# Designing a minibinder against a Bacillota ferredoxin

This site on a Bacillota ferredoxin poses a mixed chemical problem. Aliphatic side chains need covering, while the exposed backbone and charged groups around them need polar partners to replace any water displaced. The binder is a 68-residue helical miniprotein. Every structure and every effect on binding described here is a computational prediction, not a measurement.

Target sequence: MSVDKKKVEKDVTVTIGGQSFVVPAGSKVKDAAASAGIEIPVLKIDPATCKGCTLCVKVCENEAVSGEKKEPHAIDPDKCVRCGECLAKCKTGSIVPA

Starting binder: SSEPNGLEMVLKIIQKLPKGLPVKDLLELDAEPVNNMSSDEVADYMEETHPESGKIFKAAVKEIKAAS

Folding the sequences together gives this model.
Amino acid sequence: MSVDKKKVEKDVTVTIGGQSFVVPAGSKVKDAAASAGIEIPVLKIDPATCKGCTLCVKVCENEAVSGEKKEPHAIDPDKCVRCGECLAKCKTGSIVPA
Amino acid sequence: SSEPNGLEMVLKIIQKLPKGLPVKDLLELDAEPVNNMSSDEVADYMEETHPESGKIFKAAVKEIKAAS
Repeated sequence: MSVDKKKVEKDVTVTIGGQSFVVPAGSKVKDAAASAGIEIPVLKIDPATCKGCTLCVKVCENEAVSGEKKEPHAIDPDKCVRCGECLAKCKTGSIVPA
Repeated sequence: SSEPNGLEMVLKIIQKLPKGLPVKDLLELDAEPVNNMSSDEVADYMEETHPESGKIFKAAVKEIKAAS
């Protein structure tokens, strides 16, 4: 008599570009992309056009954006999760994919 | 012909980085439901759940489909 709980493996199959990938149930789109080896574009602030309005600092929940007021800002690629909030808020269009 | 499913469409749009669209709204979607949607279904879903970014998303879906 087995008293072992059956191991419930909650994996699902997703299809990207005609290829199947197995991911855990409850996985997010970003997790599926990582499993498929799909890179999210890196974001960069163009220092020539950035006026230092600080909106990108305020919207970044990962503290990836740094800079002084009225000076060009920079994105730390190691902290950035490529969520795009800063890109959506930047009025000068200084945040571009690299 | 085969069209990209909802998951593939979301990923294509993330890679385009449309201006005004915080891709976080896309990255944090549950992968399984969108994998089971068509590209049109996911466009409608995004418009219902994120009205402002969803409009940008839906326009991007139409552009990708028109380019194919």

Initially, binder helix 1 lies against target Val14, Ile16, Val29, Ala33 and Ile40. A loop passes target Pro97, and helices 2 and 3 flank a stretch that pairs with the backbone of target Ser27, Val29 and Lys30. The starting design is the first running best, and changes carry forward only where stated.

## Helix 1 and the backbone-pairing stretch

Leu11→Met/Lys24→Leu — predicted call: no difference. Met11 keeps leucine's nonpolar partners and also reaches target Ala32 and Ile38, while Leu24 finds target Val81. Binder Asn5 loses its hydrogen bond to the backbone of target Thr15, which may offset these gains.

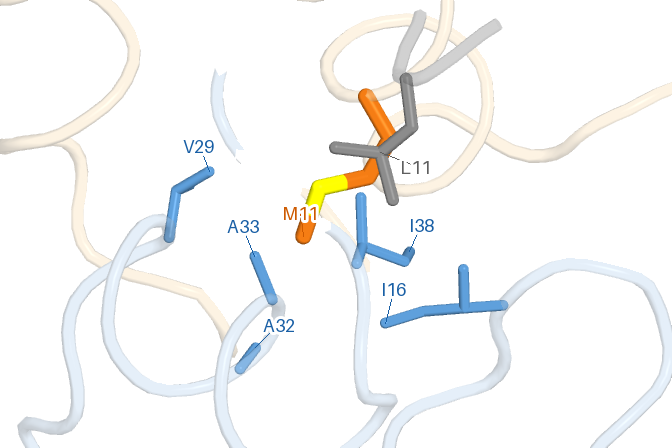
Leu11→Met among target Ile16, Val29 and Ala33, with the old side chain gray, the new one orange and target residues blue. Here and below, any dashes link polar atoms that lie close in one sampled model; the text follows the consensus of the predictions, so the two can differ.

Predicted engagement of the target by the Glu8→Asn/Leu11→Tyr/Gln15→Val/Lys24→Phe variant wanes sharply, and the complex cannot be modelled reliably. Tyrosine may be too bulky for Leu11's site, and valine cannot reproduce Gln15's side-chain bond to the backbone of target Glu39, but neither cause is isolated.

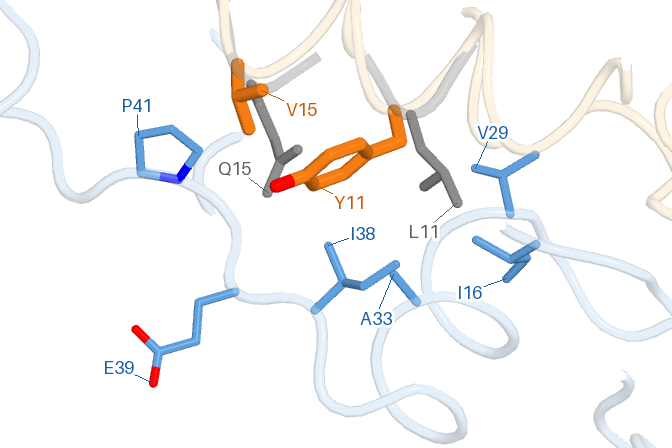
Leu11→Tyr/Gln15→Val laid onto the earlier pose, near target Ile16, Ala33 and Glu39.

Edited by Glu8→Pro/Asp30→Glu/Ala31→Ile/Glu32→Lys, the binder is expected to bind less strongly. Ile31 adds packing around target Val23, but Glu30 loses aspartate's salt bridge to target Lys28. Pro8, a poor helix former, gives up the hydrogen bond to target Gly17.

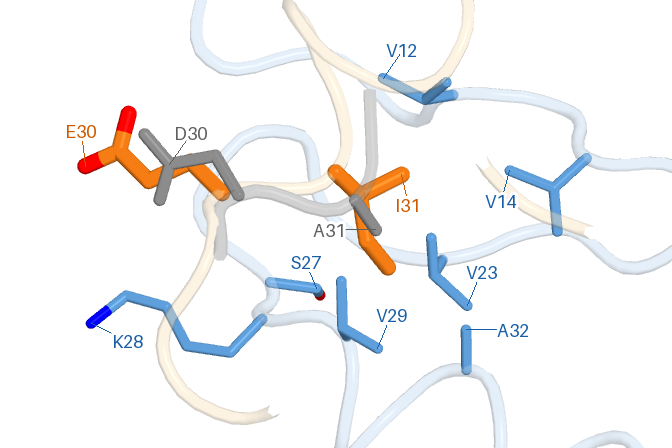
Ala31→Ile/Asp30→Glu beside target Val23, Ser27 and Lys28.

Following Glu8→His/Leu27→Trp, modelled binding is essentially unaltered. His8 preserves the bond to target Gly17. Trp27 retains its backbone pairing and spreads onto target Val29 and Ala33, while binder Ile14 loses target Ile40, suggesting that packing is merely redistributed.

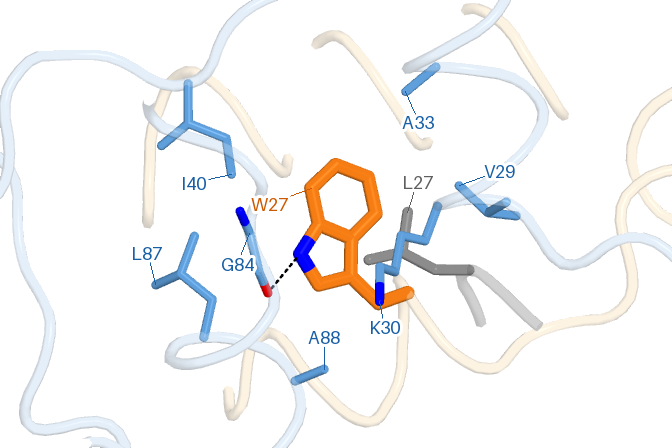
Leu27→Trp near target Val29, Lys30, Ala33 and Ile40.

Against the running best, the Leu11→Ile/Ile14→Tyr/Leu17→Phe/Lys19→Thr variant ties on predicted affinity. Ile11 exchanges target Val29 for Ile38, and Tyr14 exchanges target Ile40 for Arg82. Phe17 leaves the nonpolar patch that leucine covered, but Thr19 picks up target Leu43 and Gly84, possibly compensating.

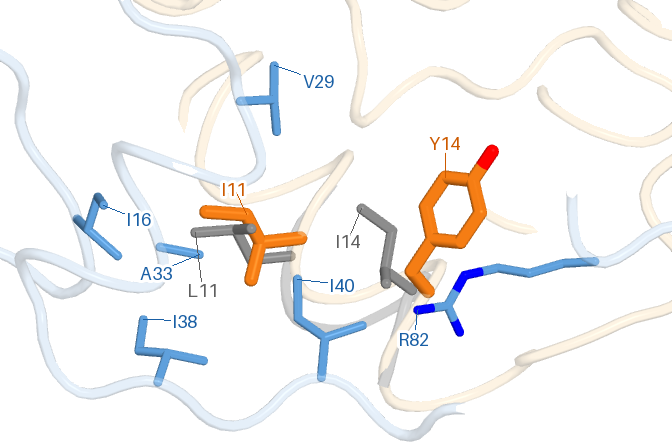
Leu11→Ile/Ile14→Tyr near target Ile16, Ile38, Ile40 and Arg82.

Ile14→Gly/Ala31→Trp — computed call: no difference. Trp31 covers target Val12, Val14 and Val23 and hydrogen-bonds to target Pro24 and Ser27. Gly14 only grazes target Ile40, and helix 1 sheds other contacts, so gains and losses may cancel.

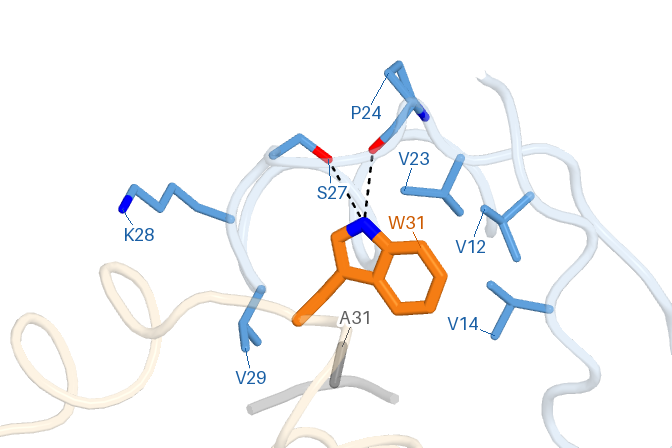
Ala31→Trp against target Val12, Val14, Val23, Pro24 and Ser27.

## The loop into helix 2 and its neighbors

Predicted engagement by the Leu17→Pro/Pro22→Lys variant intensifies, and it becomes the running best. Pro17 keeps target Pro97 and trades target Pro41 and Leu43 for Leu87. Lys22 forms a salt bridge with target Glu85, which the old proline could not do, and binder Gly20 pairs with the backbone of target Leu87. Both charge pairing and a reshaped loop may contribute.

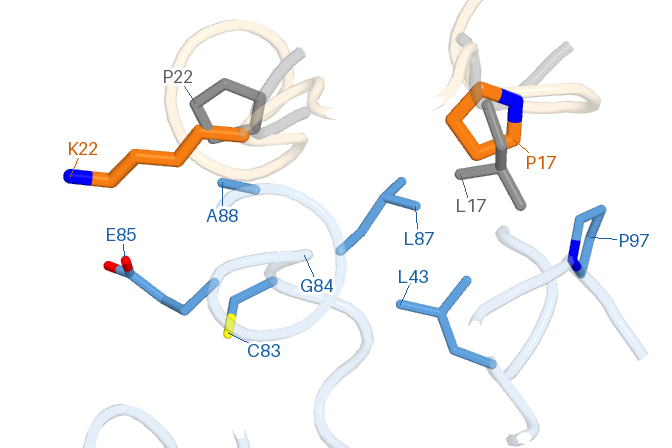
Leu17→Pro/Pro22→Lys beside target Glu85, Leu87 and Pro97.

With Glu3→Asp/Lys22→Ser/Lys24→Ser/Glu28→Asp, the binder is expected to bind less strongly. Short, neutral Ser22 loses the bridge to target Glu85, and binder residues 23 and 24 no longer pair with the backbone of target Cys83. The exchanged acids have little target contact before or after.

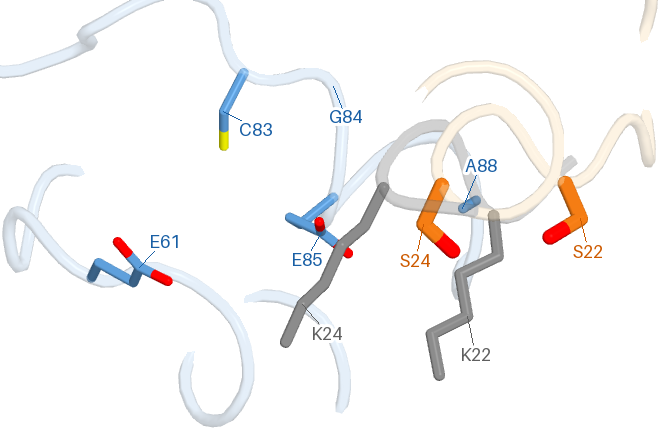
Lys24→Ser/Lys22→Ser near target Cys83, Glu85 and Ala88.

Following Lys22→Pro/Lys24→Ser, computed binding is reduced. Here Ser24 keeps the backbone pairing with target Cys83, while Pro22 only brushes target Glu85. The missing salt bridge is a plausible cause, although both lysines are removed together.

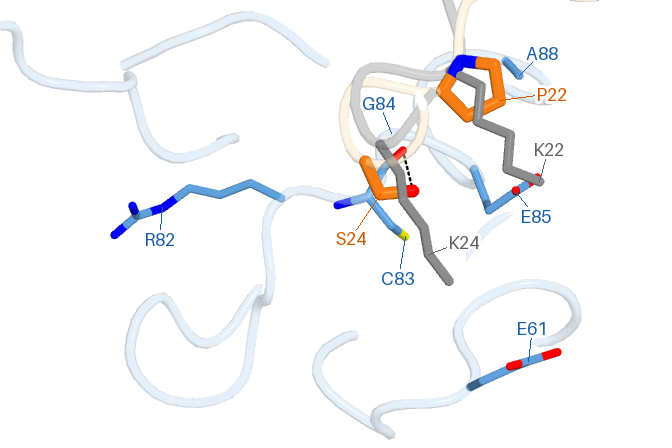
Lys24→Ser/Lys22→Pro near target Cys83, Gly84 and Glu85.

Against the running best, the Leu7→Trp/Glu28→Trp variant loses on predicted affinity. Trp7 adds target Ala32 to leucine's contacts, and Trp28 rests on target Lys28 and Lys30. Binder Asn5 loses its bond to target Thr15, but tied variants lose it too, so the contacts leave this decline unexplained.

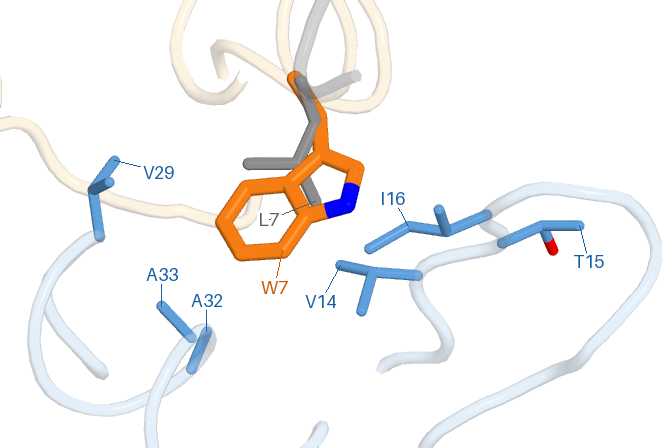
Leu7→Trp against target Val14, Ile16, Val29 and Ala32.

Leu21→Trp/Lys22→Arg/Lys24→Pro/Glu28→Gln — predicted call: worse. Trp21 reaches target Pro41, Leu43 and Pro97, but Arg22 forms no bridge to target Glu85 despite its charge. Pro24, which lacks a backbone NH, loses target Cys83. The added nonpolar cover apparently cannot repay these polar losses.

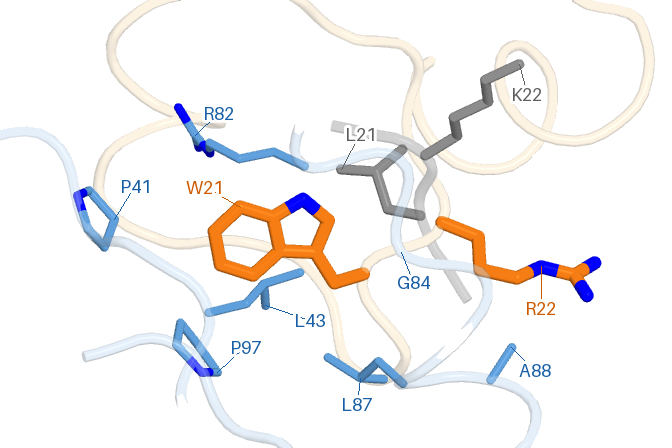
Leu21→Trp/Lys22→Arg near target Pro41, Leu43, Arg82 and Pro97.

Modelled engagement by the Ser2→Pro/Ile14→Leu/Val23→Met/Glu28→Asp variant intensifies, making it the running best. Long, flexible Met23 extends beyond valine's reach to target Leu43, Arg82 and Leu87 while staying paired with target Cys83. Asp28 bridges to target Lys30, which it did not do alongside the serines at 22 and 24. Leu14 keeps target Ile40, and Pro2 stays clear. The new packing and charge pair are the likeliest contributors.

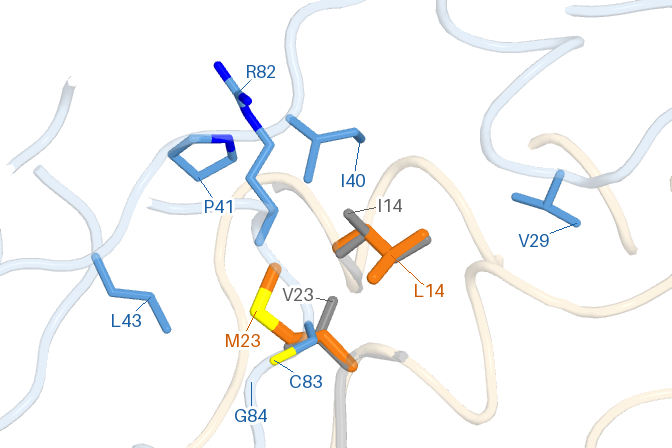
Val23→Met/Ile14→Leu among target Ile40, Leu43, Arg82 and Gly84.

## The interface edges and helices 2 and 3

Given Lys19→Tyr/Gly20→Trp/Glu32→Ile/Asn35→Trp, the binder is expected to bind far less strongly. The pose shifts, with Trp20 settling on target Pro41 and Leu43, Tyr19 leaving target Gly93 and binder Lys22 losing its packing on target Glu85. Ile32 gains nonpolar contacts, but Trp35 gives up asparagine's bond to target Thr15. Bulk in place of glycine may force the rearrangement.

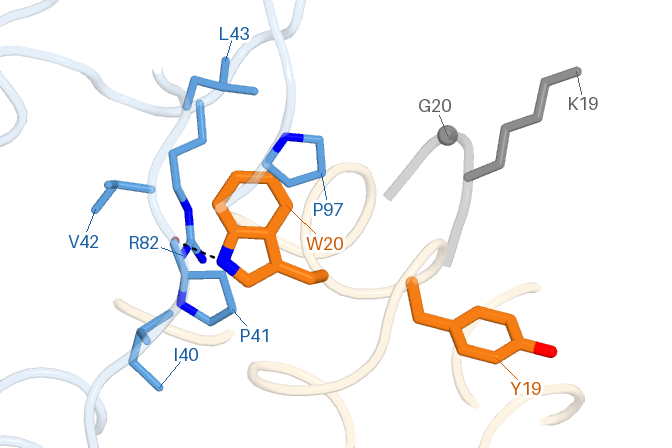
Gly20→Trp/Lys19→Tyr near target Pro41, Leu43 and Pro97, with the old binder laid onto the new pose.

Following Glu8→Gln/Lys24→Leu, predicted binding is greatly reduced. Gln8 bonds to the backbone of target Thr15 instead of Gly17, while binder Asn5 and Asn35 both lose Thr15. Leu24 retains target Cys83. Disruption of the hydrogen bonds along this target strand is a possible cause.

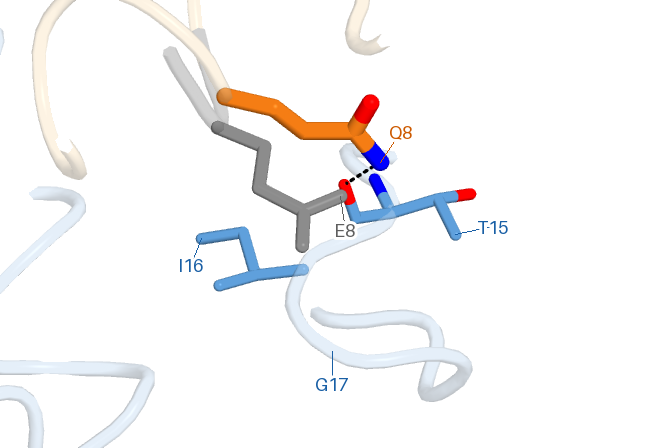
Glu8→Gln beside target Thr15, Ile16 and Gly17.

Against the running best, the Glu3→Asn/Lys16→Asn/Val42→Ala/Glu52→Lys variant wins on predicted affinity and takes its place. Asn16 just grazes target Pro97, the other changed residues make no lasting contact, and binder Glu8 gains packing on target Ile16. These small differences do not readily explain the gain.

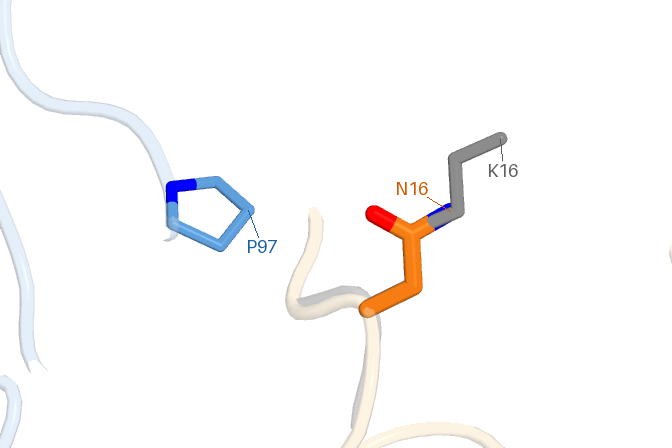
Lys16→Asn near target Pro97.

Glu8→Asp/Leu14→Ala/Leu29→Ile/Ala31→Leu — computed call: worse. Ile29 and Leu31 add packing on target Val29, and Asp8 still bonds to target Gly17. However, Ala14 scarcely reaches target Ile40, binder Leu27 loses its backbone bond to target Val29, and binder Asn5 and Asn35 release target Thr15. Those losses may outweigh the added packing.

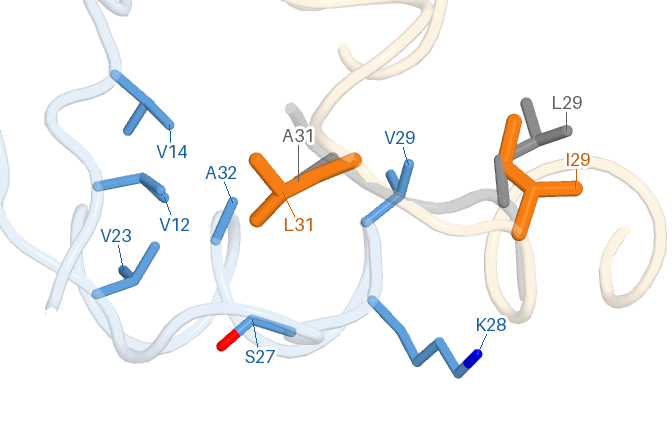
Ala31→Leu/Leu29→Ile against target Val14, Val23 and Val29.

Predicted engagement by the Leu21→Phe/Met23→Ile/Lys24→Ser/Asn35→Ala variant wanes sharply. Ile23 loses methionine's reach to target Leu43 and Arg82, and neither it nor Ser24 pairs with target Cys83. Ala35 cannot replace asparagine's bonds to target Thr13 and Thr15, and Phe21 remains peripheral. Loosening at two separate regions may explain the large drop.

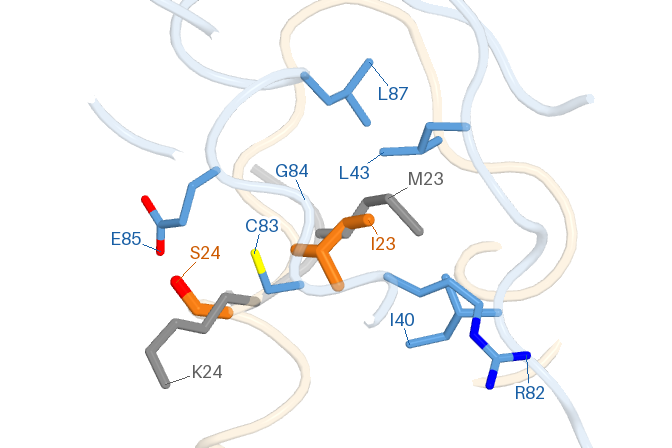
Met23→Ile/Lys24→Ser near target Leu43, Arg82 and Cys83.

Edited by Pro2→Asp/Leu14→Ile/Lys24→Ser/Asn35→Gln, the binder is expected to bind far less strongly. Yet Ile14, Ser24 and Gln35 all keep their predecessors' contacts, and Asp2 stays clear of the target. Binder Met23 loses target Arg82, which hardly accounts for so large a fall.

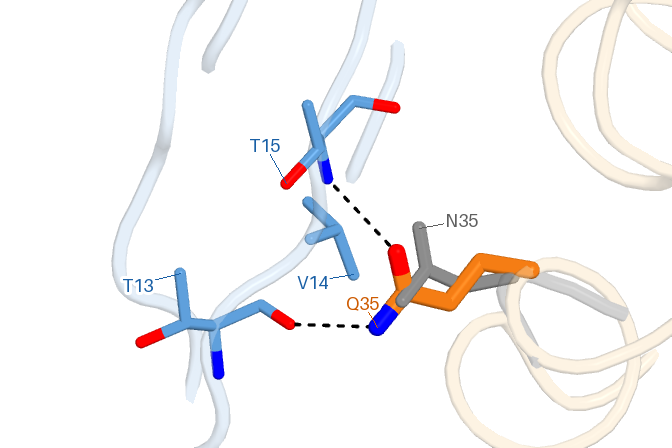
Asn35→Gln beside target Thr13, Val14 and Thr15.

## What this target wants from a binder

The best design overall combines Leu17→Pro/Pro22→Lys, Ser2→Pro/Ile14→Leu/Val23→Met/Glu28→Asp and Glu3→Asn/Lys16→Asn/Val42→Ala/Glu52→Lys. It is predicted to bind far better than the starting design, through a confidently modelled interface.

Best binder: SPNPNGLEMVLKILQNPPKGLKMKDLLDLDAEPVNNMSSDEAADYMEETHPKSGKIFKAAVKEIKAAS

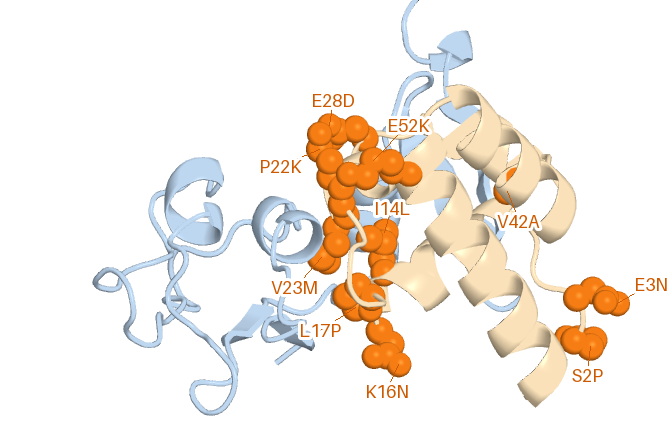
The final complex, with the target pale blue, the binder pale orange and side chains that differ from the start as orange spheres.

The predictions favor aliphatic side chains at binder positions 7, 10, 11 and 14 to cover target Val14, Ile16, Val29, Ala33 and Ile40. They also favor proline at binder position 17 against target Leu87 and Pro97, and methionine at 23 reaching target Leu43 and Arg82.

Around this packing, the favored design places binder Lys22 opposite target Glu85, and binder Asp28 and Asp30 opposite target Lys30 and Lys28. Binder Asn5, Glu8 and Asn35 hydrogen-bond to the target backbone at Thr13, Thr15 and Gly17. Backbone pairing ties binder Gly20 to target Leu87, binder Met23 and Lys24 to target Cys83, and binder Leu27, Leu29 and Ala31 to the target stretch from Ser27 to Lys30.

The predictions argue against trading these polar contacts for bulk. Variants with tryptophan at binder position 27 or 31 only tie, and those with it at 7, 20, 21, 28 or 35 lose ground. Once the Glu85 bridge is present, every variant replacing binder Lys22, Lys24 or Asn35 fares worse. Because every variant combines several changes, these preferences remain inferences about individual positions.